The target is a DUF3006 domain-containing protein from Caryophanon.

Target sequence: MPLTEYTLDRYEHDYAIFLKRPEECEQLLVHRSEMLGTAQAGDICTVIPQNGKFIVQVLSNKTKQVQHQAEDLLAKLRNKKKRT

Starting minibinder sequence: NKRFLARLRRVKKHLKRYRRKTSDEEDKELVDEAIDALDIIEEAEEEGEELDDDYLFEALDKFYVMYKRNPGFRSIILQFLELLEEAMDQ

Here is the predicted structure of the unmutated complex.
């Protein structure tokens, strides 16, 4: 995978707060006026700096895949609780 | 395991960041309980002690509520759940 992926954590005033995947420990702040593309909180995106702007593309399949994986694992772990 | 502790500490750091920024008291309580669970797992791993799974299951329910309320947690919740699974299997 050649492009760096981010999770859009939230919007604060005029800034989008992206967290660098997979660790989500580093923030990338993008002013909305410099943002080309749209995303919602929770979306996994590529964010590419270009000519003083940031090109944001939502990775819809990966966003859905990660959500599904988390829900499946949660169900699996809750089933372990019933066994003990 | 150093890799496990590093992953755990990253998740804890994310939760602490979220706790500072939210104004919702119910979210703060849920985050605090999740952090407490990670602290217990971390201490047990560092000292080589076994864990009482009952506490971890309570934290799991709280984390599920946070996940449903906060879509920005989607990828970090998976990492938390993987940490819990590893802790419960050992």
């Amino acid at each position: 995978m050649p492009l760096t992926e981010y999770t859009l954590d939230r919007y604060e005033h005029d800034y989008a707060i992206f967290l660098k995947r997979p660790e989500e420990c580093e923030q990338l702040l993008v002013h909305r006026s410099e943002m080309l593309g749209t995303a919602q909180a929770g979306d996994i995106c590529t964010v590419i700096p270009q000519n003083g702007k940031f090109i944001v593309q939502v990775l819809s399949n990966k966003t859905k895949q990660v959500q599904h994986q988390a829900e499946d694992l949660l169900a699996k772990l809750r089933n372990k609780k019933k066994r003990t | 395991n150093k890799r496990f502790l590093a992953r755990l500490r990253r998740v804890k750091k994310h939760l602490k960041r979220y706790r500072r920024k939210t104004s919702d008291e119910e979210d703060k309580e849920l985050v605090d309980e999740a952090i407490d669970a990670l602290d217990i797992i971390e201490e047990a791993e560092e000292e080589g002690e076994e864990l009482d799974d009952d506490y971890l299951f309570e934290a799991l329910d709280k984390f599920y509520v946070m996940y449903k309320r906060n879509p920005g947690f989607r990828s970090i919740i998976l990492q938390f759940l993987e940490l819990l699974e590893e802790a419960m299997d050992q």

Every structure and outcome here is predicted, and no binding measurements are involved.

What happens in trial 1, when the binder changes R to Y at position 17, L to Y at 81 and E to L at 82?

Prediction: The variant is far inferior to the starting design by the score and cannot be placed reliably on the target. In the binder's fourth helix, L81 rests against the target's helical residues L73, L74 and L77, while R17 and E82 only graze the target. A bulky tyrosine may fit that greasy patch poorly, though no change is tested alone.

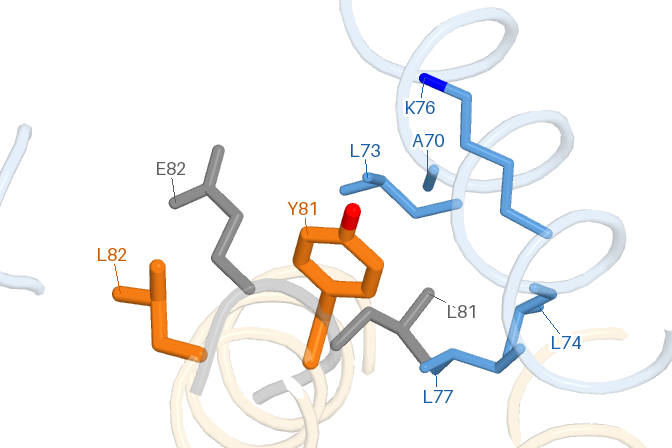
L to Y at 81 and E to L at 82 near target L73, L74 and L77, with old side chains gray, new ones orange and target residues blue. These views use one predicted model apiece and draw its polar contacts as dashes; some don't hold up in repeat predictions, and the text doesn't count them.

How does trial 2 fare, with R to H at position 17, G to S at 72, Q to W at 79 and D to E at 89?

Prediction: It is inferior by the score, and its docking is uncertain. Originally, binder Q79 hydrogen-bonds to the backbone of target P22, and binder D89 pairs with target K80. Either link could be disturbed, but the cause is unresolved.

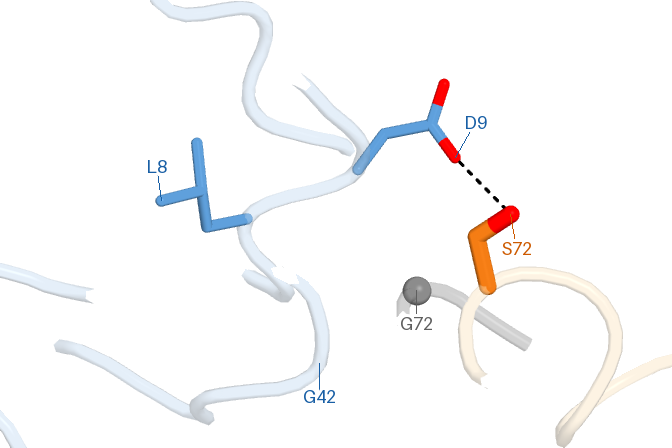
G to S at 72, with target L8, D9 and G42.

What comes of trial 3, changing L to Y at position 84?

Prediction: This change alone makes the design far inferior by the score, with no dependable binding arrangement. L84, in the binder's fourth helix, only brushes target L77. So light a contact explains little; perhaps the larger ring crowds the interface or the binder's own helices.

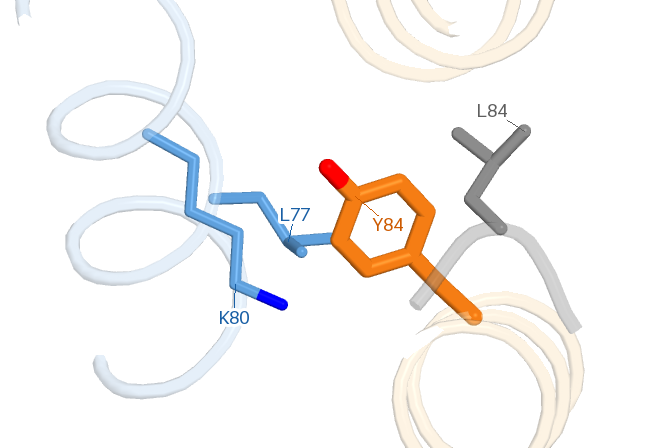
L to Y at 84, overlaid on the earlier design's pose, with target L77 and K80.

What about trial 4: R to L at position 17, F to Y at 57, D to N at 61 and S to N at 75?

Prediction: The result is level with the start by the score and is not kept. Binder Y57 lies against target K80 and K81 as phenylalanine does, and N61 replaces a salt bridge to target R78 with a hydrogen bond. N75 trades a hydrogen bond to target E24 for one to the P22 backbone, while L17 makes no lasting contact. Similar contacts may explain the similar result.

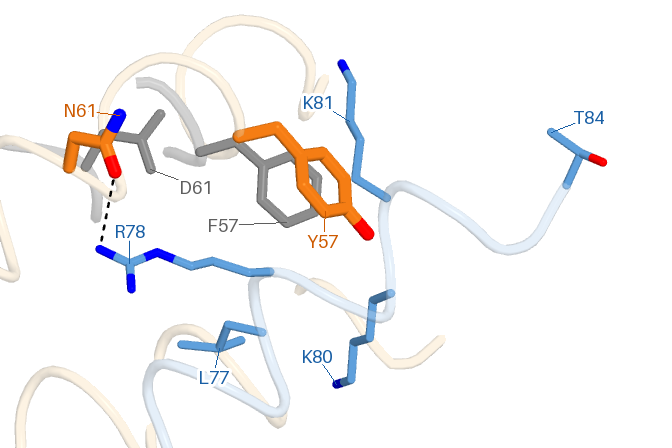
F to Y at 57 and D to N at 61, with target R78, K80 and K81.

Where does trial 5 land, with L to F at position 78 and E to M at 82?

Prediction: By the score it is inferior, and no trustworthy complex emerges. Binder L78 normally nestles against Q69 and A70 on the target's helix, while E82 skims target L73. An aromatic ring may be too large at 78, although methionine could also contribute.

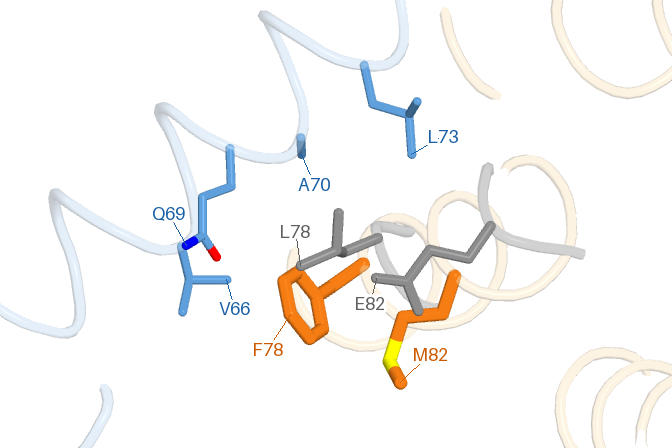
L to F at 78 and E to M at 82, overlaid on the earlier pose, with target Q69, A70 and L73.

What follows in trial 6 from D to F at position 61 and L to Y at 78?

Prediction: The pair is far inferior by the score and leaves the binder's placement unsettled. Phenylalanine cannot reproduce binder D61's salt bridge to target R78, and tyrosine again puts a ring where leucine meets target Q69 and A70. Either could be costly.

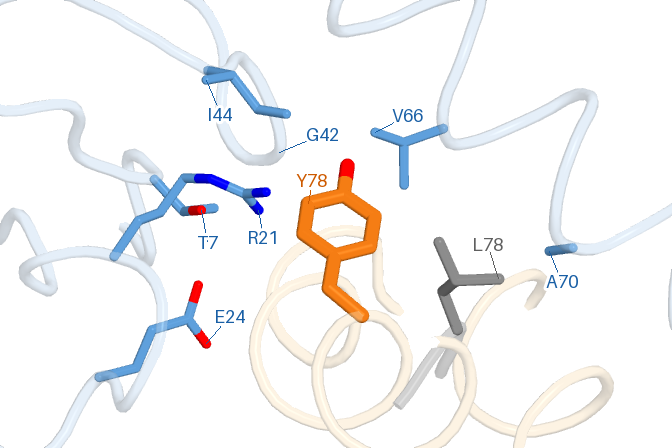
L to Y at 78, with target V66 and A70 among its neighbours.

How does trial 7 turn out, with K to L at position 21, F to W at 57, L to H at 81 and L to M at 84?

Prediction: The variant is inferior by the score and lacks a credible docked structure. Replacing binder K21 removes a positive charge beside target R10, which might be welcome. However, histidine brings polarity to the target's leucine patch, and tryptophan adds bulk where F57 meets target K80 and K81. The effects cannot be separated.

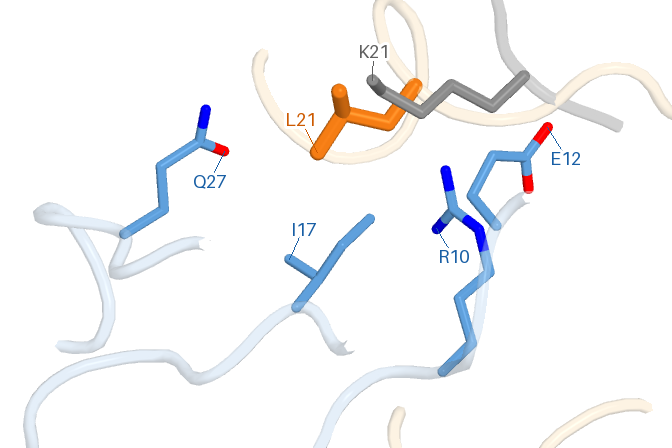
K to L at 21, with target R10, E12 and Q27.

What is the effect in trial 8 of R to T at position 74, E to K at 82 and D to G at 89?

Prediction: The score is essentially unchanged, so the starting design stays. Binder T74 only grazes target Q67, where arginine rests more fully, and position 82 still skims target L73. G89 gives up the salt bridge to target K80, suggesting that this pair near the binder's end is dispensable.

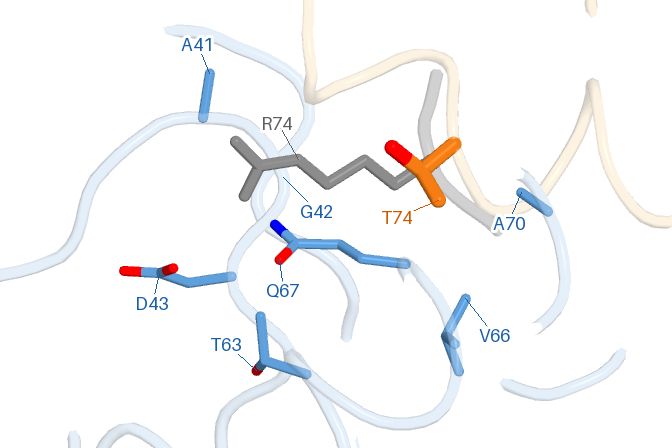
R to T at 74, with target V66, Q67 and A70.

What does trial 9 yield, with R to K at position 10, D to T at 61, P to Y at 71 and L to S at 78?

Prediction: It proves far inferior by the score, without a reliable placement. Beforehand, binder R10 touches target C25, D61 pairs with target R78, and P71 lies near target A41 and G42. Serine also removes most of the nonpolar surface that L78 offers the target's helix, one of several possible causes.

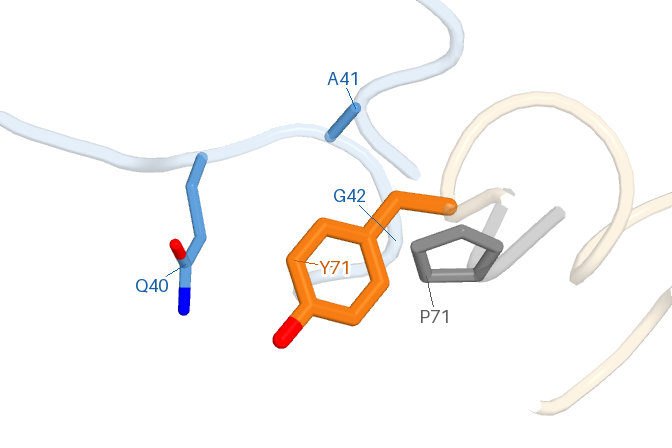
P to Y at 71, with target Q40, A41 and G42.

What happens in trial 10, changing Y to E at position 64?

Prediction: The variant is superior by the score and becomes the best design so far. In the binder's third helix, glutamate keeps tyrosine's contact with target L74 and adds a salt bridge to target R78. Its carbon stem apparently serves the leucine while its charged tip reaches the arginine.

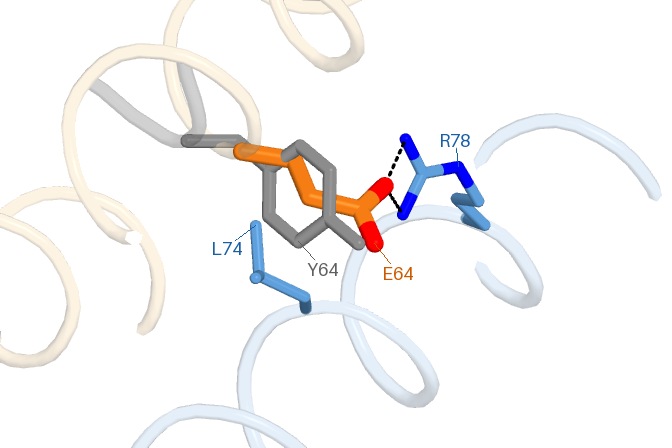
Y to E at 64, with target L74 and R78.

How does trial 11 compare, with R to Y at position 17 and E to Q at 82?

Prediction: It is on a par with the best design so far by the score, and neither change is kept. In the binder's first helix, Y17 settles against target C25, whereas arginine only brushes target L19 and E24. Q82 touches target L73 just as glutamate does. The extra packing brings no clear gain.

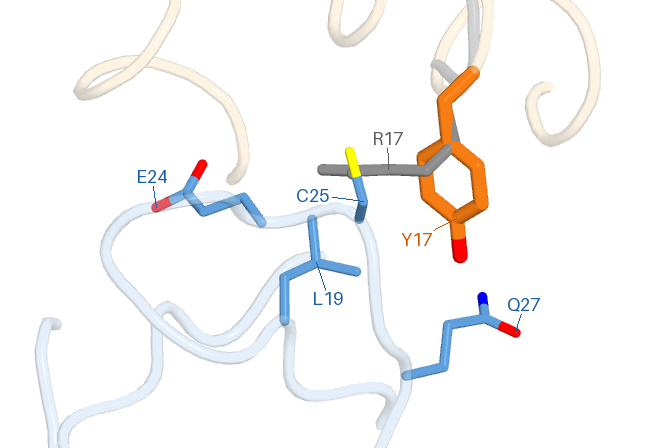
R to Y at 17, with the old binder overlaid on the new pose, near target L19, E24 and C25.

What comes of trial 12, with R to Y at position 17, Y to K at 18 and S to T at 75?

Prediction: This combination is far superior by the score, and all three changes carry forward. Binder Y17 meets target C25 and hydrogen-bonds to Q27. K18 forms salt bridges with target D9 and E24, where tyrosine has no stable contact. T75 keeps serine's hydrogen bond to target E24 and adds one to R21. Since Y17 brings no clear gain in trial 11, the lysine, the threonine or their combination with it probably matters.

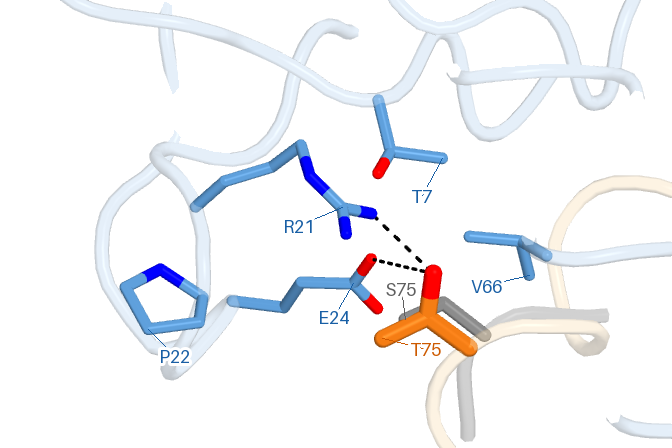
S to T at 75, with target R21, P22 and E24.

What about trial 13, with H to M at position 14 and G to S at 72?

Prediction: By the score it is superior, and it takes over as the best design so far. Binder M14 loses histidine's hydrogen bonds but still lies along target loop residues E23 and E24. S72 hydrogen-bonds to D9 on a target strand, which glycine merely approaches. That bond may help, though S72 also appears in the inferior trial 2 and is never tested alone.

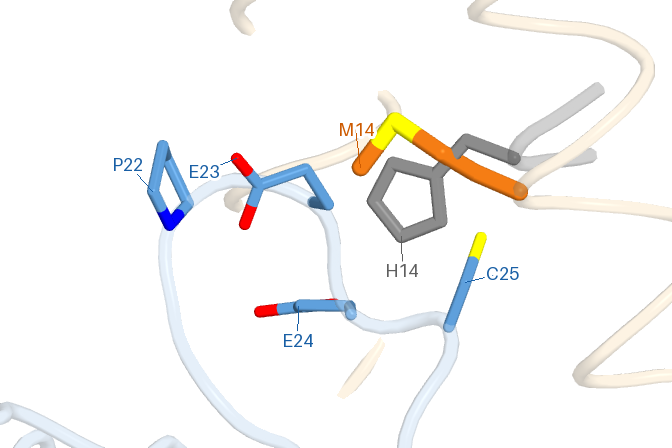
H to M at 14, with target E23, E24 and C25.

Where does trial 14 land, with K to E at position 18 and L to T at 60?

Prediction: The design is far inferior by the score, and its position on the target becomes uncertain. Reversing binder K18's charge would turn attraction to target D9 into repulsion. Threonine also shortens the side chain resting on target L77, so the charge reversal cannot take all the blame.

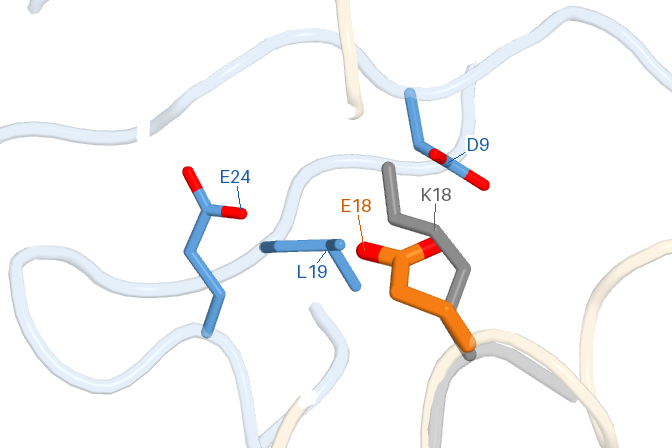
K to E at 18, overlaid on the earlier pose, with target D9, L19 and E24.

What does trial 15 yield, changing L to N at position 81?

Prediction: Asparagine is far inferior by the score. Binder L81 spans target A70, L73, L74 and L77, whereas N81 reaches only L73. New backbone hydrogen bonds to target D9 and G42 elsewhere do not compensate. A polar amide probably suits this water-avoiding surface poorly.

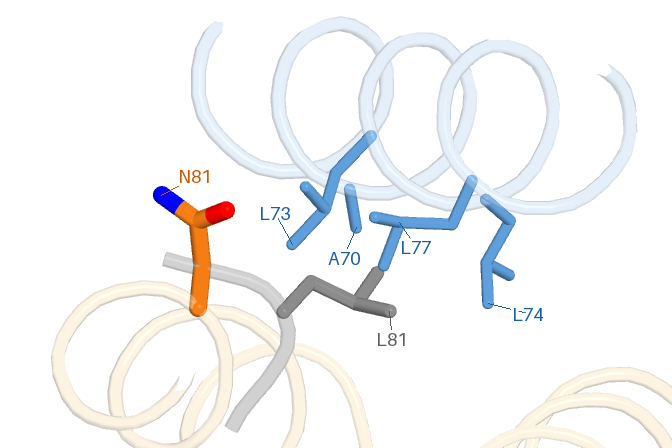
L to N at 81, with target A70, L73, L74 and L77.

What follows in trial 16 from K to E at position 13 and E to R at 64?

Prediction: The outcome is inferior by the score. Binder R64 still touches target L74 and R78, but like charges now face each other where there was a salt bridge. E13 also loosens the contact with target C25. Together with trial 10, this suggests a preference for an acid at 64.

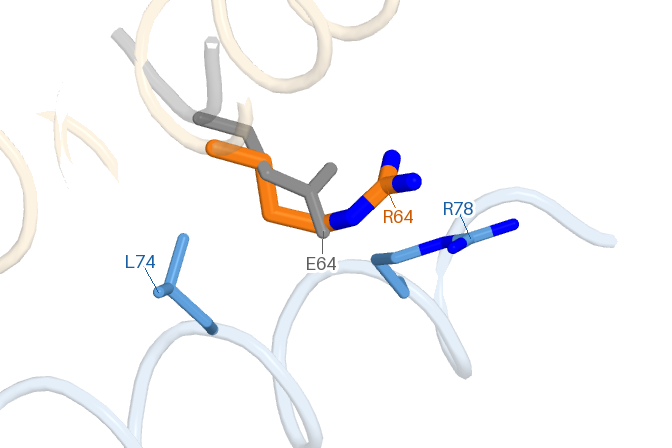
E to R at 64, with target L74 and R78.

How does trial 17 fare, with L to I at position 60, L to T at 78 and E to Q at 85?

Prediction: It comes out far inferior by the score. Binder I60 retains contact with target L77. T78 gains a hydrogen bond to the backbone of target V66 but loses leucine's packing against V66 and A70, and neutral Q85 forfeits the salt bridge to target K76. Both losses plausibly contribute.

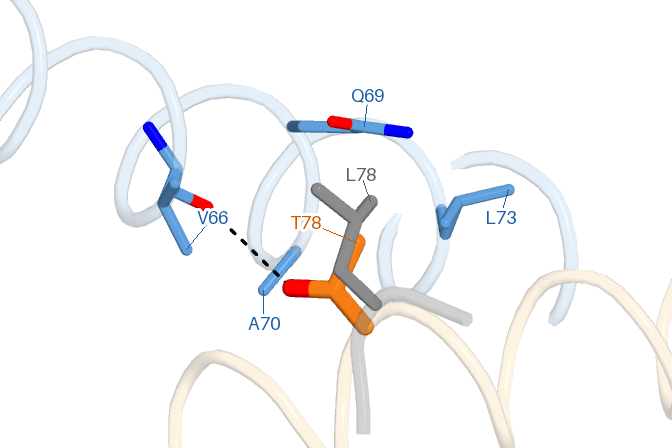
L to T at 78, with target V66, Q69 and A70.

What happens in trial 18, with K to G at position 21, F to L at 63, L to A at 81 and E to D at 85?

Prediction: The set is superior by the score and becomes the best design so far. Binder G21 keeps its backbone hydrogen bond to target R10, and L63 gains a contact with target L74. D85 pairs with both target K76 and K80, while binder D53 and D54 now engage target R83 and K82. A81 reaches only target L73, just as N81 does, so asparagine's polarity may matter more than its lost contacts. Alternatively, the other changes offset a cost of alanine.

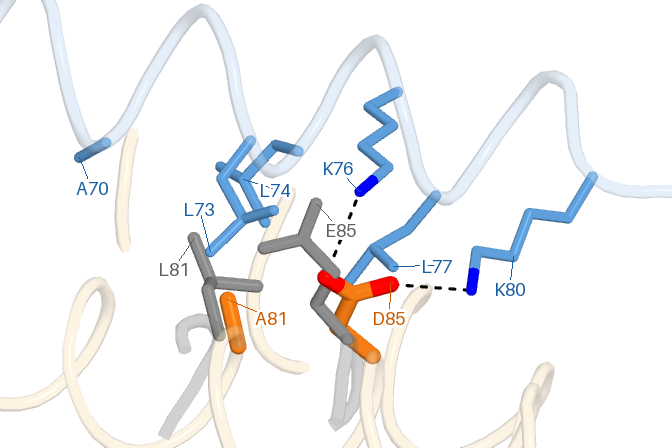
E to D at 85 and L to A at 81, with target L73, K76, L77 and K80.

How does trial 19 turn out, with D to A at position 36, L to A at 60, R to H at 74 and E to A at 86?

Prediction: It roughly ties by the score, and the changes are not kept. Binder positions 36 and 86 have no lasting target contact before or after. A60 retains target L77 but loses R78, and H74 moves from target Q67 to T7, G42, I44 and V66. Gains and losses may cancel.

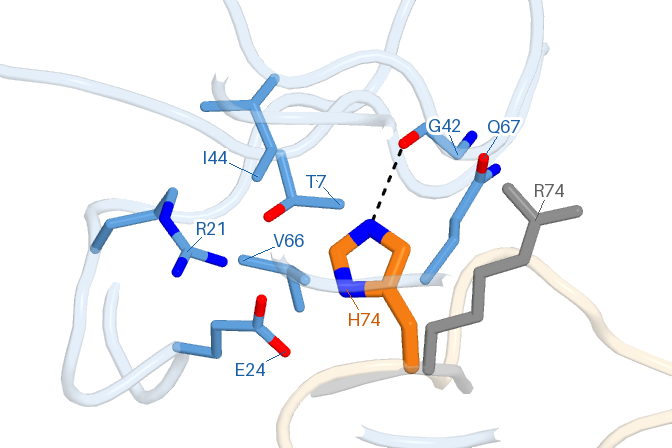
R to H at 74, with target T7, G42, I44, V66 and Q67.

Which design is best overall?

Prediction: The design from trial 18, which also carries the changes from trials 10, 12 and 13. It is far superior to the start by the score, and its interface is modelled with confidence.

Final sequence: NKRFLARLRRVKKMLKYKRRGTSDEEDKELVDEAIDALDIIEEAEEEGEELDDDYLFEALDKLEVMYKRNPSFRTIILQFAELLDEAMDQ

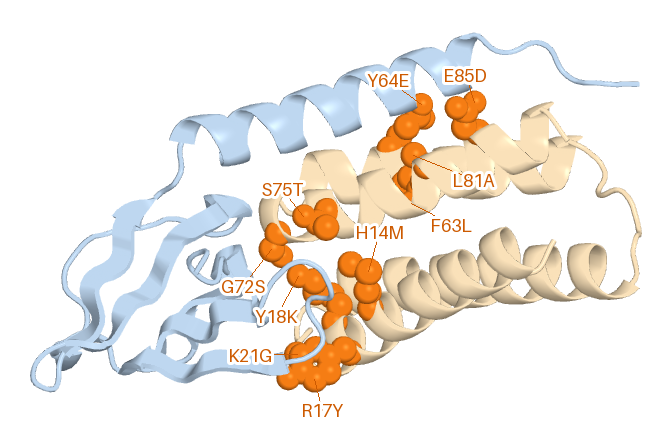
The final complex, with the target pale blue, the binder pale orange and side chains that differ from the start as orange spheres.

What does this target want from a binder?

The predictions favor nonpolar, mostly modest-sized side chains against the target helix bearing A70, L73, L74 and L77. Binder L60, L63, Y67, L78, A81 and L84 cover this face. They also favor acids at binder positions 61, 64 and 85, facing target R78, K76 and K80, with the clearest evidence for E64.

Along the target's strands and loop, the favored design pairs binder K18 and S72 with target D9, hydrogen-bonds T75 to R21 and E24, and lays M14 on E23 and Y17 on C25. These changes succeed in groups, so their individual worth is uncertain.

The predictions argue most directly against asparagine at binder position 81 and tyrosine at 84. Combined changes also caution against rings or small polar residues at 78, rings at 81, and charges that match the target's, such as glutamate at 18 or arginine at 64.